Client: How does the starting nanobody sit on its target, dephospho-CoA kinase from the Parcubacteria group?

Target: MIVGITGTLGAGKGTVAEYLTKKHSFIYLSVRNFIAGEILKRGLAVNRDTMTQVANDLRAIHGPNYLVEELLKQAKLHPKNNIVIESIRSVGEERYLKSQDTALWAVDADINTRYKRIVGRASETDAVSFEKFRADEEREMKSDDPNKQNLRAVIDMADVVFTNNGTREELFAEVEEALKKLEK

Starting nanobody: QVQLVESGGGLVQAGGSLRLSCAASGRTVNSYTMGWFRRAPGKEREFVATIRRGSTSTFYTDSVKGRFTISRDHAKNTVSLQMNSLRPEDTAVYYCAAARLRIFNPGEWWYDYWGQGTRVTVSA

A model of the two together, with the target as the first chain:
């Protein structure tokens, strides 16, 4: 099966993708790794500036869904494997995946829980305030342009949403339940 | 763990309205994605509507959009299906269902708990 992963910041989408890779032998595909490969083909160093420049260039030349289209092509080269594609962030990308019979899974959690996880990973001197965190997320959650980030709309359209308010074991139990449902 | 009991079915003329109710016991309806399914005579059970766990997000099958409304009542611990502009093809046994996962998918295999159903007959 091929599954796209999305989620709110600090909710644990990377934790779910890693779990699928390690426990269930999913092949991990990511927009970041695809862009890094294109940077290297161009003979450039991989850094924040080249990541942004090359991503914008590819979308401008090939269209807003190009990166997801190419990752889905790569996934189809592995018909015997389960595939997880990370970094679905727009309604346009989600619509494209659904048009190709690709499921979308989201990872979410309460905003306070997500904030605590983010500041717990950062040094105390690097902590962002809760007010700034909430404001930044609200800006990313609201867009009428289907090709811009709109995480609320993407999560609302996801086939399954994993609620990561508790332990990793509780999260993984929900992931296992979803996997069992799809085997039927 | 949750038990579901549907009510509000009956005989109604085409163009009429009915309100189905699903009472939950054992657990709160907020703990589940709640859905309505139906089985017409001689057909497979099909998805009608869902309201996702932890949100007000709803989804409807195309044939009922604009006519049916799913809602939750936290105080009564119920989920309702308001059915307006009923048609003879809406004749079916209607089932309430609950899923532990936050799902937004029409597949009945996602739903863990089921009521026994309530009959709706829409006469021409």
């Amino acid at each position: 099966m091929i599954v796209g992963i999305t989620g709110t910041l600090g909710a644990g989408k990377g934790t779910v993708a890693e779990y699928l890779t390690k426990k269930h032998s999913f092949i991990y595909l990511s927009v970041r790794n695809f862009i890094a490969g294109e940077i290297l083909k161009r003979g450039l160093a991989v850094n924040r500036d080249t990541m942004t420049q090359v991503a914008n260039d590819l979308r401008a030349i090939h269209g807003p869904n190009y990166l997801v289209e190419e990752l889905l092509k790569q996934a189809k080269l592995h018909p015997k494997n389960n595939i997880v594609i990370e970094s679905i962030r727009s309604v346009g990308e989600e619509r494209y995946l659904k048009s190709q019979d690709t499921a979308l899974w989201a990872v979410d959690a309460d905003i306070n829980t997500r904030y605590k996880r983010i500041v717990g990973r950062a040094s105390e001197t690097d902590a962002v305030s809760f007010e700034k965190f909430r404001a930044d997320e609200e800006r990313e959650m609201k867009s009428d342009d289907p090709n811009k980030q709109n995480l609320r709309a993407v999560i609302d359209m996801a086939d399954v949403v994993f609620t990561n308010n508790g332990t990793r074991e509780e999260l993984f139990a929900e992931v296992e339940e979803a996997l069992k449902k799809l085997e039927k | 763990q949750v038990q579901l009991v549907e009510s509000g079915g009956g005989l109604v003329q085409a163009g009429g309205s009915l309100r189905l109710s699903c009472a939950a016991s054992g657990r709160t309806v907020n703990s589940y994605t709640m859905g309505w399914f139906r089985r017409a005579p001689g057909k497979e059970r099909e998805f009608v509507a869902t309201i996702r766990r932890g949100s007000t997000s709803t989804f409807y099958t195309d044939s009922v959009k604009g006519r049916f409304t799913i809602s939750r009542d936290h105080a009564k611990n119920t989920v309702s299906l308001q059915m307006n502009s009923l048609r003879p093809e809406d004749t079916a046994v209607y089932y309430c269902a609950a899923a532990r996962l936050r799902i937004f998918n029409p597949g009945e295999w996602w739903y863990d708990y089921w009521g026994q159903g309530t009959r709706v007959t829409v006469s021409a």

Consultant: The structures and binding changes are all computed, not measured. Numbering runs sequentially along each chain, without an antibody scheme, so residues from 155 upward are always the target's.

The nanobody's CDR3 pairs with the target backbone, R102 with V161 and F104 with D159. L101 rests on helix residues E174, E177 and A178, W110 covers V160, A178, K181 and L182, and W109 meets K181. From CDR2, R52 hydrogen-bonds to the backbone of I155, D156 and A158. Salt bridges join R53 to E174, R100 to E177 and D112 to K181. Each variant is compared with its parent, the best design so far.

Client: What do N105V and W109E do?

Consultant: Computed binding goes down. W109 lies against K181 in the parent, while N105 only grazes D159. The variant has no reliable pose, so the cause is unclear.

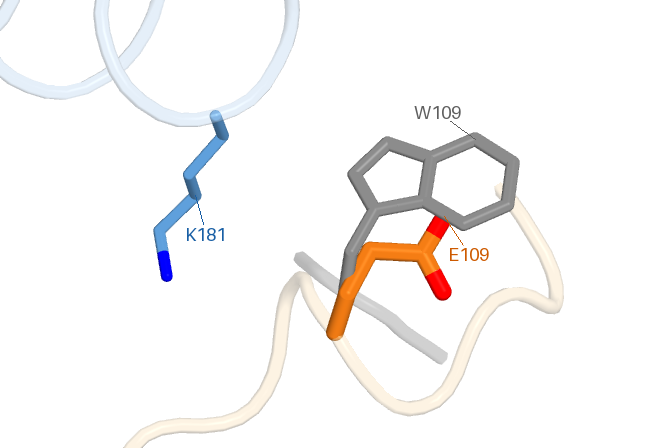
W109E beside target K181, with the old side chain gray, the new one orange and the target blue. The close-ups each come from a single predicted structure, whose polar contacts are dashed; a bond that most other predictions lack is treated as absent in the text.

Client: And W109D with W110A?

Consultant: That is a large predicted loss, with no dependable pose. Removing both tryptophans probably uncovers the largely nonpolar patch around V160, A178 and L182.

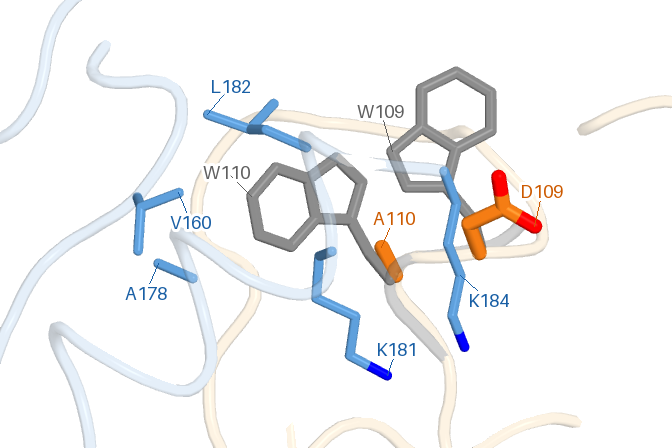
W109D and W110A laid onto the parent's pose, near target V160, A178, K181 and L182.

Client: How about R102L with Y111Q?

Consultant: The calculation strongly disfavors them. R102 pairs with V161 in the parent, and Y111 just brushes K181. The variant cannot be placed confidently, and neither replacement can be singled out.

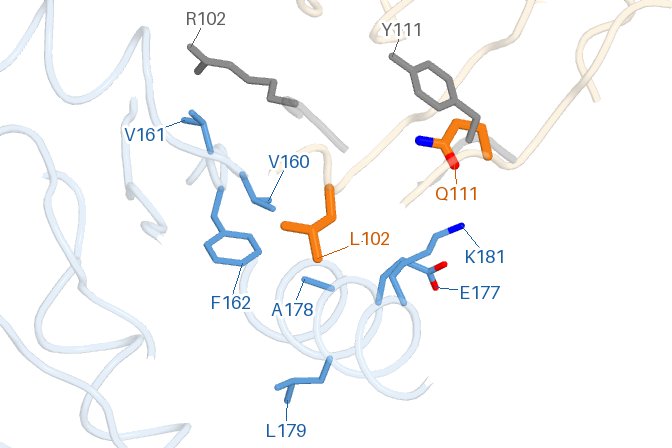
R102L and Y111Q laid onto the parent's pose, near target V161 and K181.

Client: What about S57I, in CDR2?

Consultant: Computed binding goes up. Serine hardly reaches D156, whereas isoleucine rests against it. The added surface may explain the gain, although W109 loses its contacts with K181. S57I is carried forward.

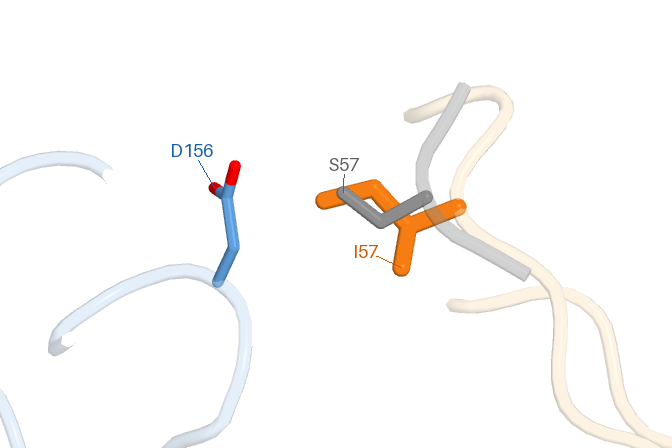
S57I beside target D156.

Client: And R100K with F104N?

Consultant: They are expected to enhance affinity greatly. K100 keeps the salt bridge to E177 without arginine's close approach to the positive K181. N104 gives up phenylalanine's contact with M157 but hydrogen-bonds to the backbone of I155, D156 and A158. Elsewhere, R102 gains a salt bridge to E174, and F59 meets D156 as R52 and I57 lose contacts there. Either replacement could be responsible, and both join the parent.

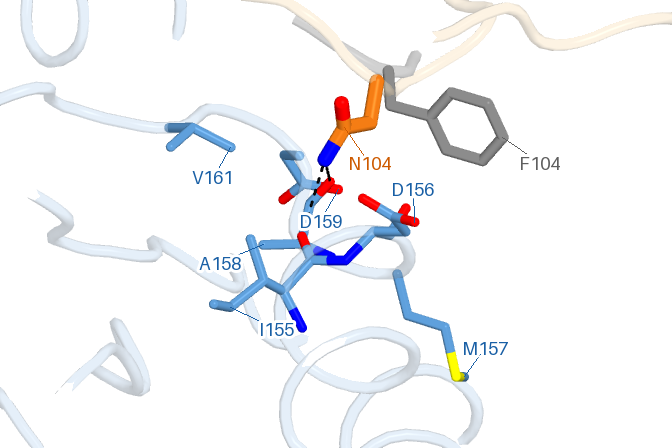
F104N beside target I155 through D159.

Client: What happens with L101H and D112Q?

Consultant: The variant scores far below the parent and has no trustworthy pose. Polar histidine may fit poorly where leucine lies between V160 and the helix, and neutral glutamine cannot keep D112's salt bridge to K181.

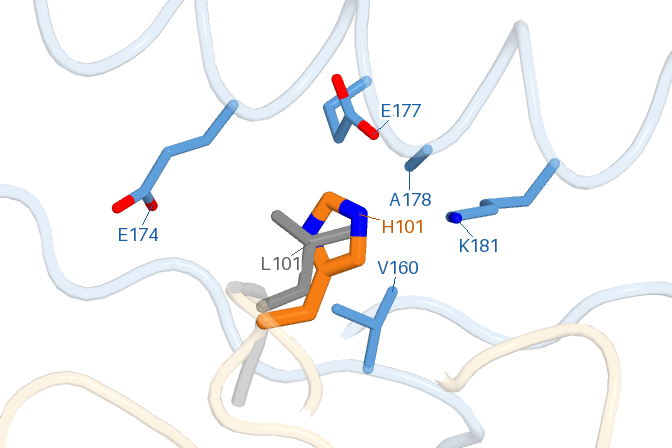
L101H laid onto the parent's pose, near target V160, E174, E177 and A178.

Client: And N105V alone?

Consultant: It is a predicted loss. In this parent, N105 hydrogen-bonds to D159 through both backbone and side chain. Valine still touches D159 but makes neither bond, and K100 loses its salt bridge to E177, which together plausibly explain the drop.

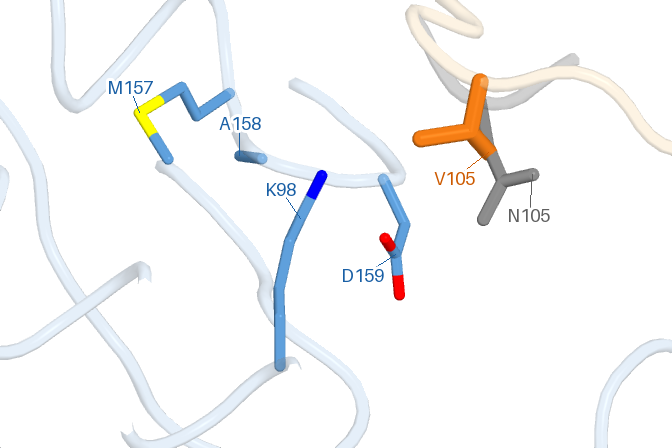
N105V near target K98, M157, A158 and D159.

Client: How do L101F and N104V fare?

Consultant: Computed binding falls sharply. F101 reaches further than leucine, adding F162 and K181, but V104 loses asparagine's hydrogen bonds, including the backbone pairing with D159. R53 also loses its salt bridge to E174. Wider contact apparently fails to compensate, though either replacement could be at fault.

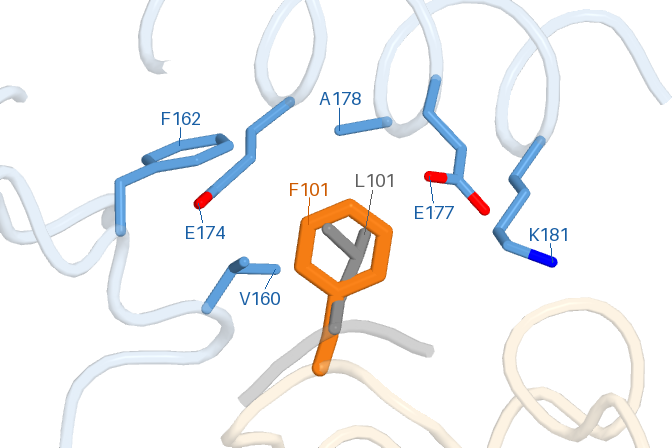
L101F among target V160, F162, E174, E177, A178 and K181.

Client: What about N104L with N105V?

Consultant: The calculation favors this pair, and it becomes the parent. L104 keeps only the backbone bond to D159, and V105 rests on that residue. R52 gains hydrogen bonds to the backbone of I155, D156 and A158, though it and R53 each lose a salt bridge. Since N105V alone is disfavored, leucine makes the difference here, perhaps by leaving those backbone groups to R52.

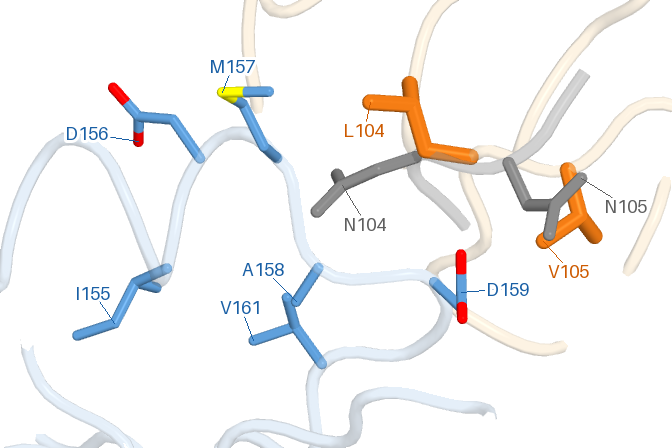
N104L and N105V beside target I155 through D159.

Client: And I103N with L104N?

Consultant: A large loss is predicted, and the pose is uncertain. I103 only skims D159 and V160, so its contacts explain little. It may support the loop's shape, while N104 may compete with R52.

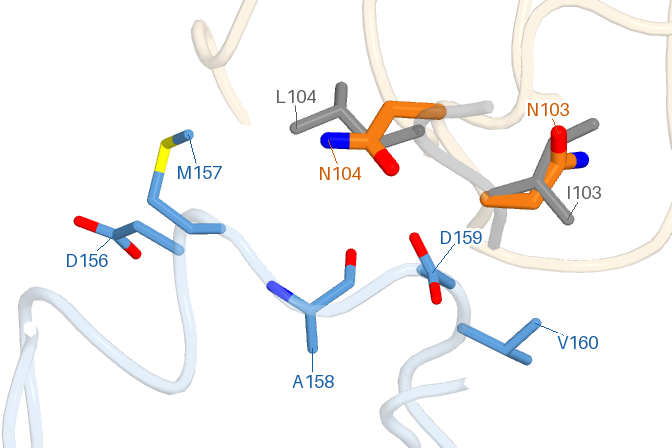
I103N and L104N beside target D156 through V160.

Client: What do R52N and W110L do?

Consultant: They are expected to reduce affinity greatly. No reliable pose emerges, but asparagine is probably too short to reach R52's backbone partners, and leucine offers less surface to W110's patch.

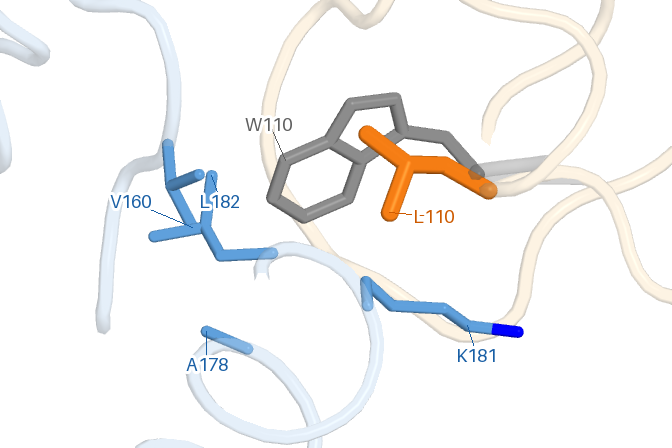
W110L laid onto the parent's pose, near target V160, A178, K181 and L182.

Client: And R102K with L104I?

Consultant: This variant scores far below the parent. The pose shifts, and neither new residue holds a steady contact. R102's bonds to V161, T163 and E174 disappear, as does L104's to D159. Keeping charge and hydrophobicity is apparently insufficient when side-chain shape changes.

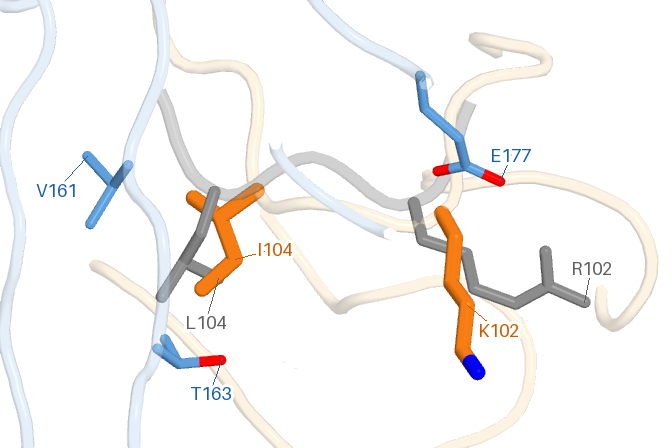
R102K and L104I, with the parent laid onto the new pose, near target V161, T163 and E177.

Client: How does V105W fare?

Consultant: Computed binding drops steeply. Tryptophan adds a hydrogen bond to D159, but W109 loses its bond to the K181 backbone and its contact with K184. The bulky ring may disturb the rest of CDR3.

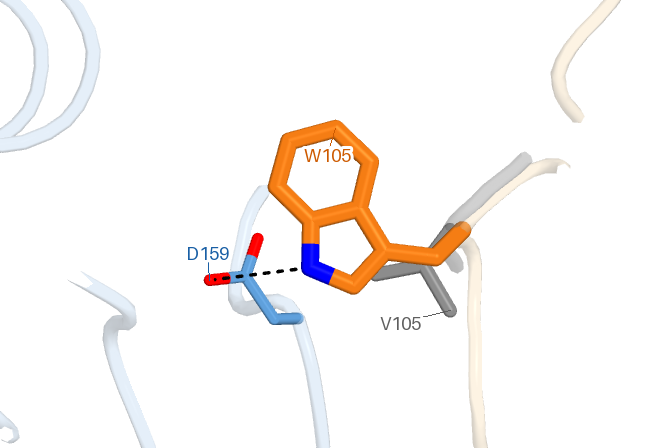
V105W beside target D159.

Client: And W110F?

Consultant: It is strongly disfavored by the calculation. Phenylalanine keeps K181 and L182 but loses V160 and A178. Although I103 now meets V160, the smaller ring seems unable to span the patch from helix to strand.

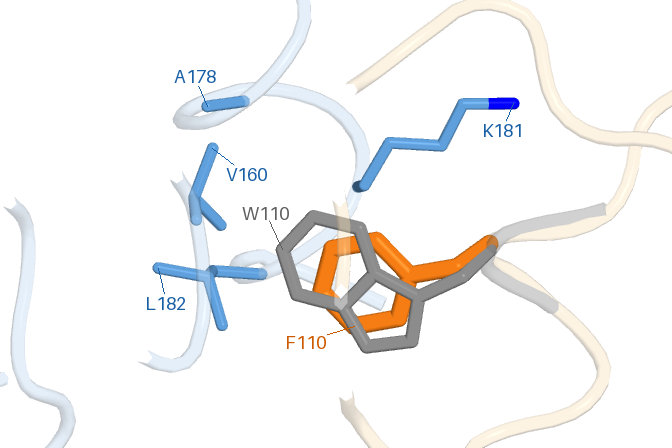
W110F beside target V160, A178, K181 and L182.

Client: What about L101K with W109E?

Consultant: The predicted loss is large, with no dependable pose. Both new charges look complementary, lysine near E174 and E177 and glutamate near K181. The parent's nonpolar contact with those side chains may matter more than pairing their charges.

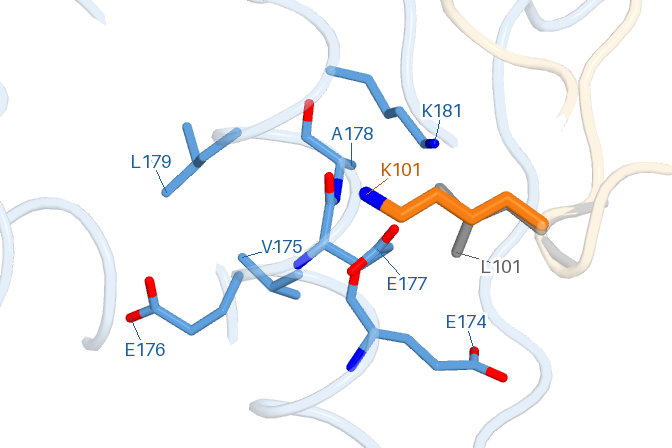
L101K laid onto the parent's pose, near target E174, E177, A178 and K181.

Client: And R52M with L101S?

Consultant: Computed binding goes far down, and the variant cannot be placed reliably. Methionine cannot donate R52's hydrogen bonds, and serine probably covers too little of the helix at A178.

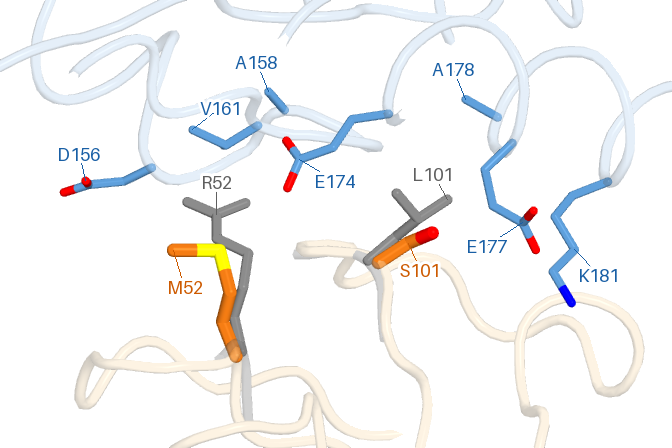
R52M and L101S laid onto the parent's pose, near target D156, A158, E174 and A178.

Client: What do R102D and V105H do?

Consultant: They are expected to reduce affinity. D102 keeps the backbone pairing with V161 but loses the bonds to T163 and E174, whose charge may now repel it. H105 scarcely reaches D159, and W109 loses contacts at K181 and K184.

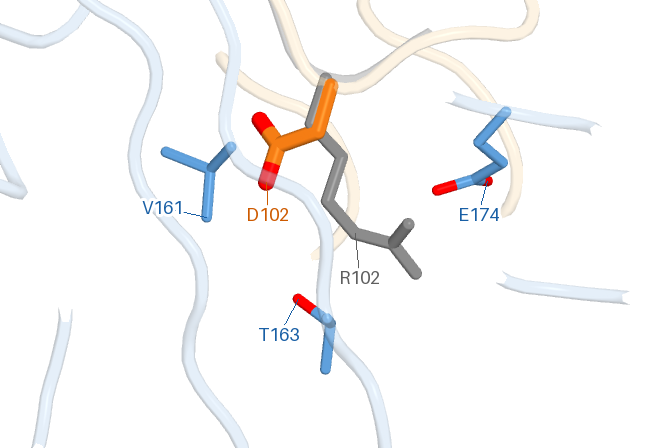
R102D beside target V161, T163 and E174.

Client: And W109D with W110A on this parent?

Consultant: They score below it, a milder loss than on the starting design. Both new residues only graze the helix, and R102 loses its salt bridge to E174. I103 settles against V160 and L182, perhaps compensating in part, but the contacts do not fully explain why W110F costs more.

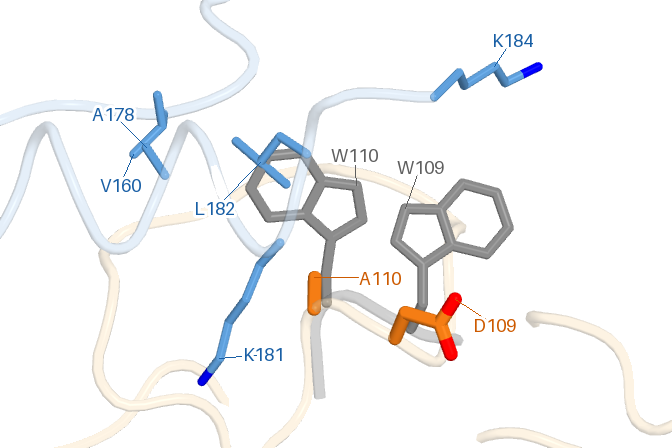
W109D and W110A near target V160, A178, K181, L182 and K184.

Client: Which design comes out best?

Consultant: The one carrying S57I, R100K, F104L and N105V, whose predicted binding is far above the start's.

Its sequence: QVQLVESGGGLVQAGGSLRLSCAASGRTVNSYTMGWFRRAPGKEREFVATIRRGSTITFYTDSVKGRFTISRDHAKNTVSLQMNSLRPEDTAVYYCAAAKLRILVPGEWWYDYWGQGTRVTVSA

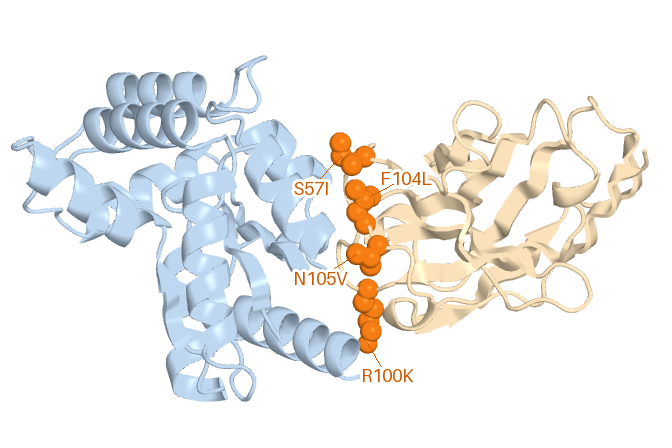
The final complex, with the target pale blue, the binder pale orange and side chains that differ from the start as orange spheres.

Client: So what does this target want from a binder?

Consultant: The predictions favor backbone pairing from binder positions 102 and 104 to target V161 and D159, supported by arginines: R52 for the backbone around D156, and R102 for T163 and E174. Along the helix, they favor leucine at 101 and tryptophans at 109 and 110, with the most direct evidence for W110. Isoleucine suits 57, and leucine suits 104 alongside valine at 105, while lysine at 100 is supported only as part of a pair.

They disfavor a smaller ring at 110 and tryptophan at 105. Variants that remove either arginine, or put polar or charged side chains at 101, 103 or 109, also lose computed binding, though that evidence comes from paired replacements.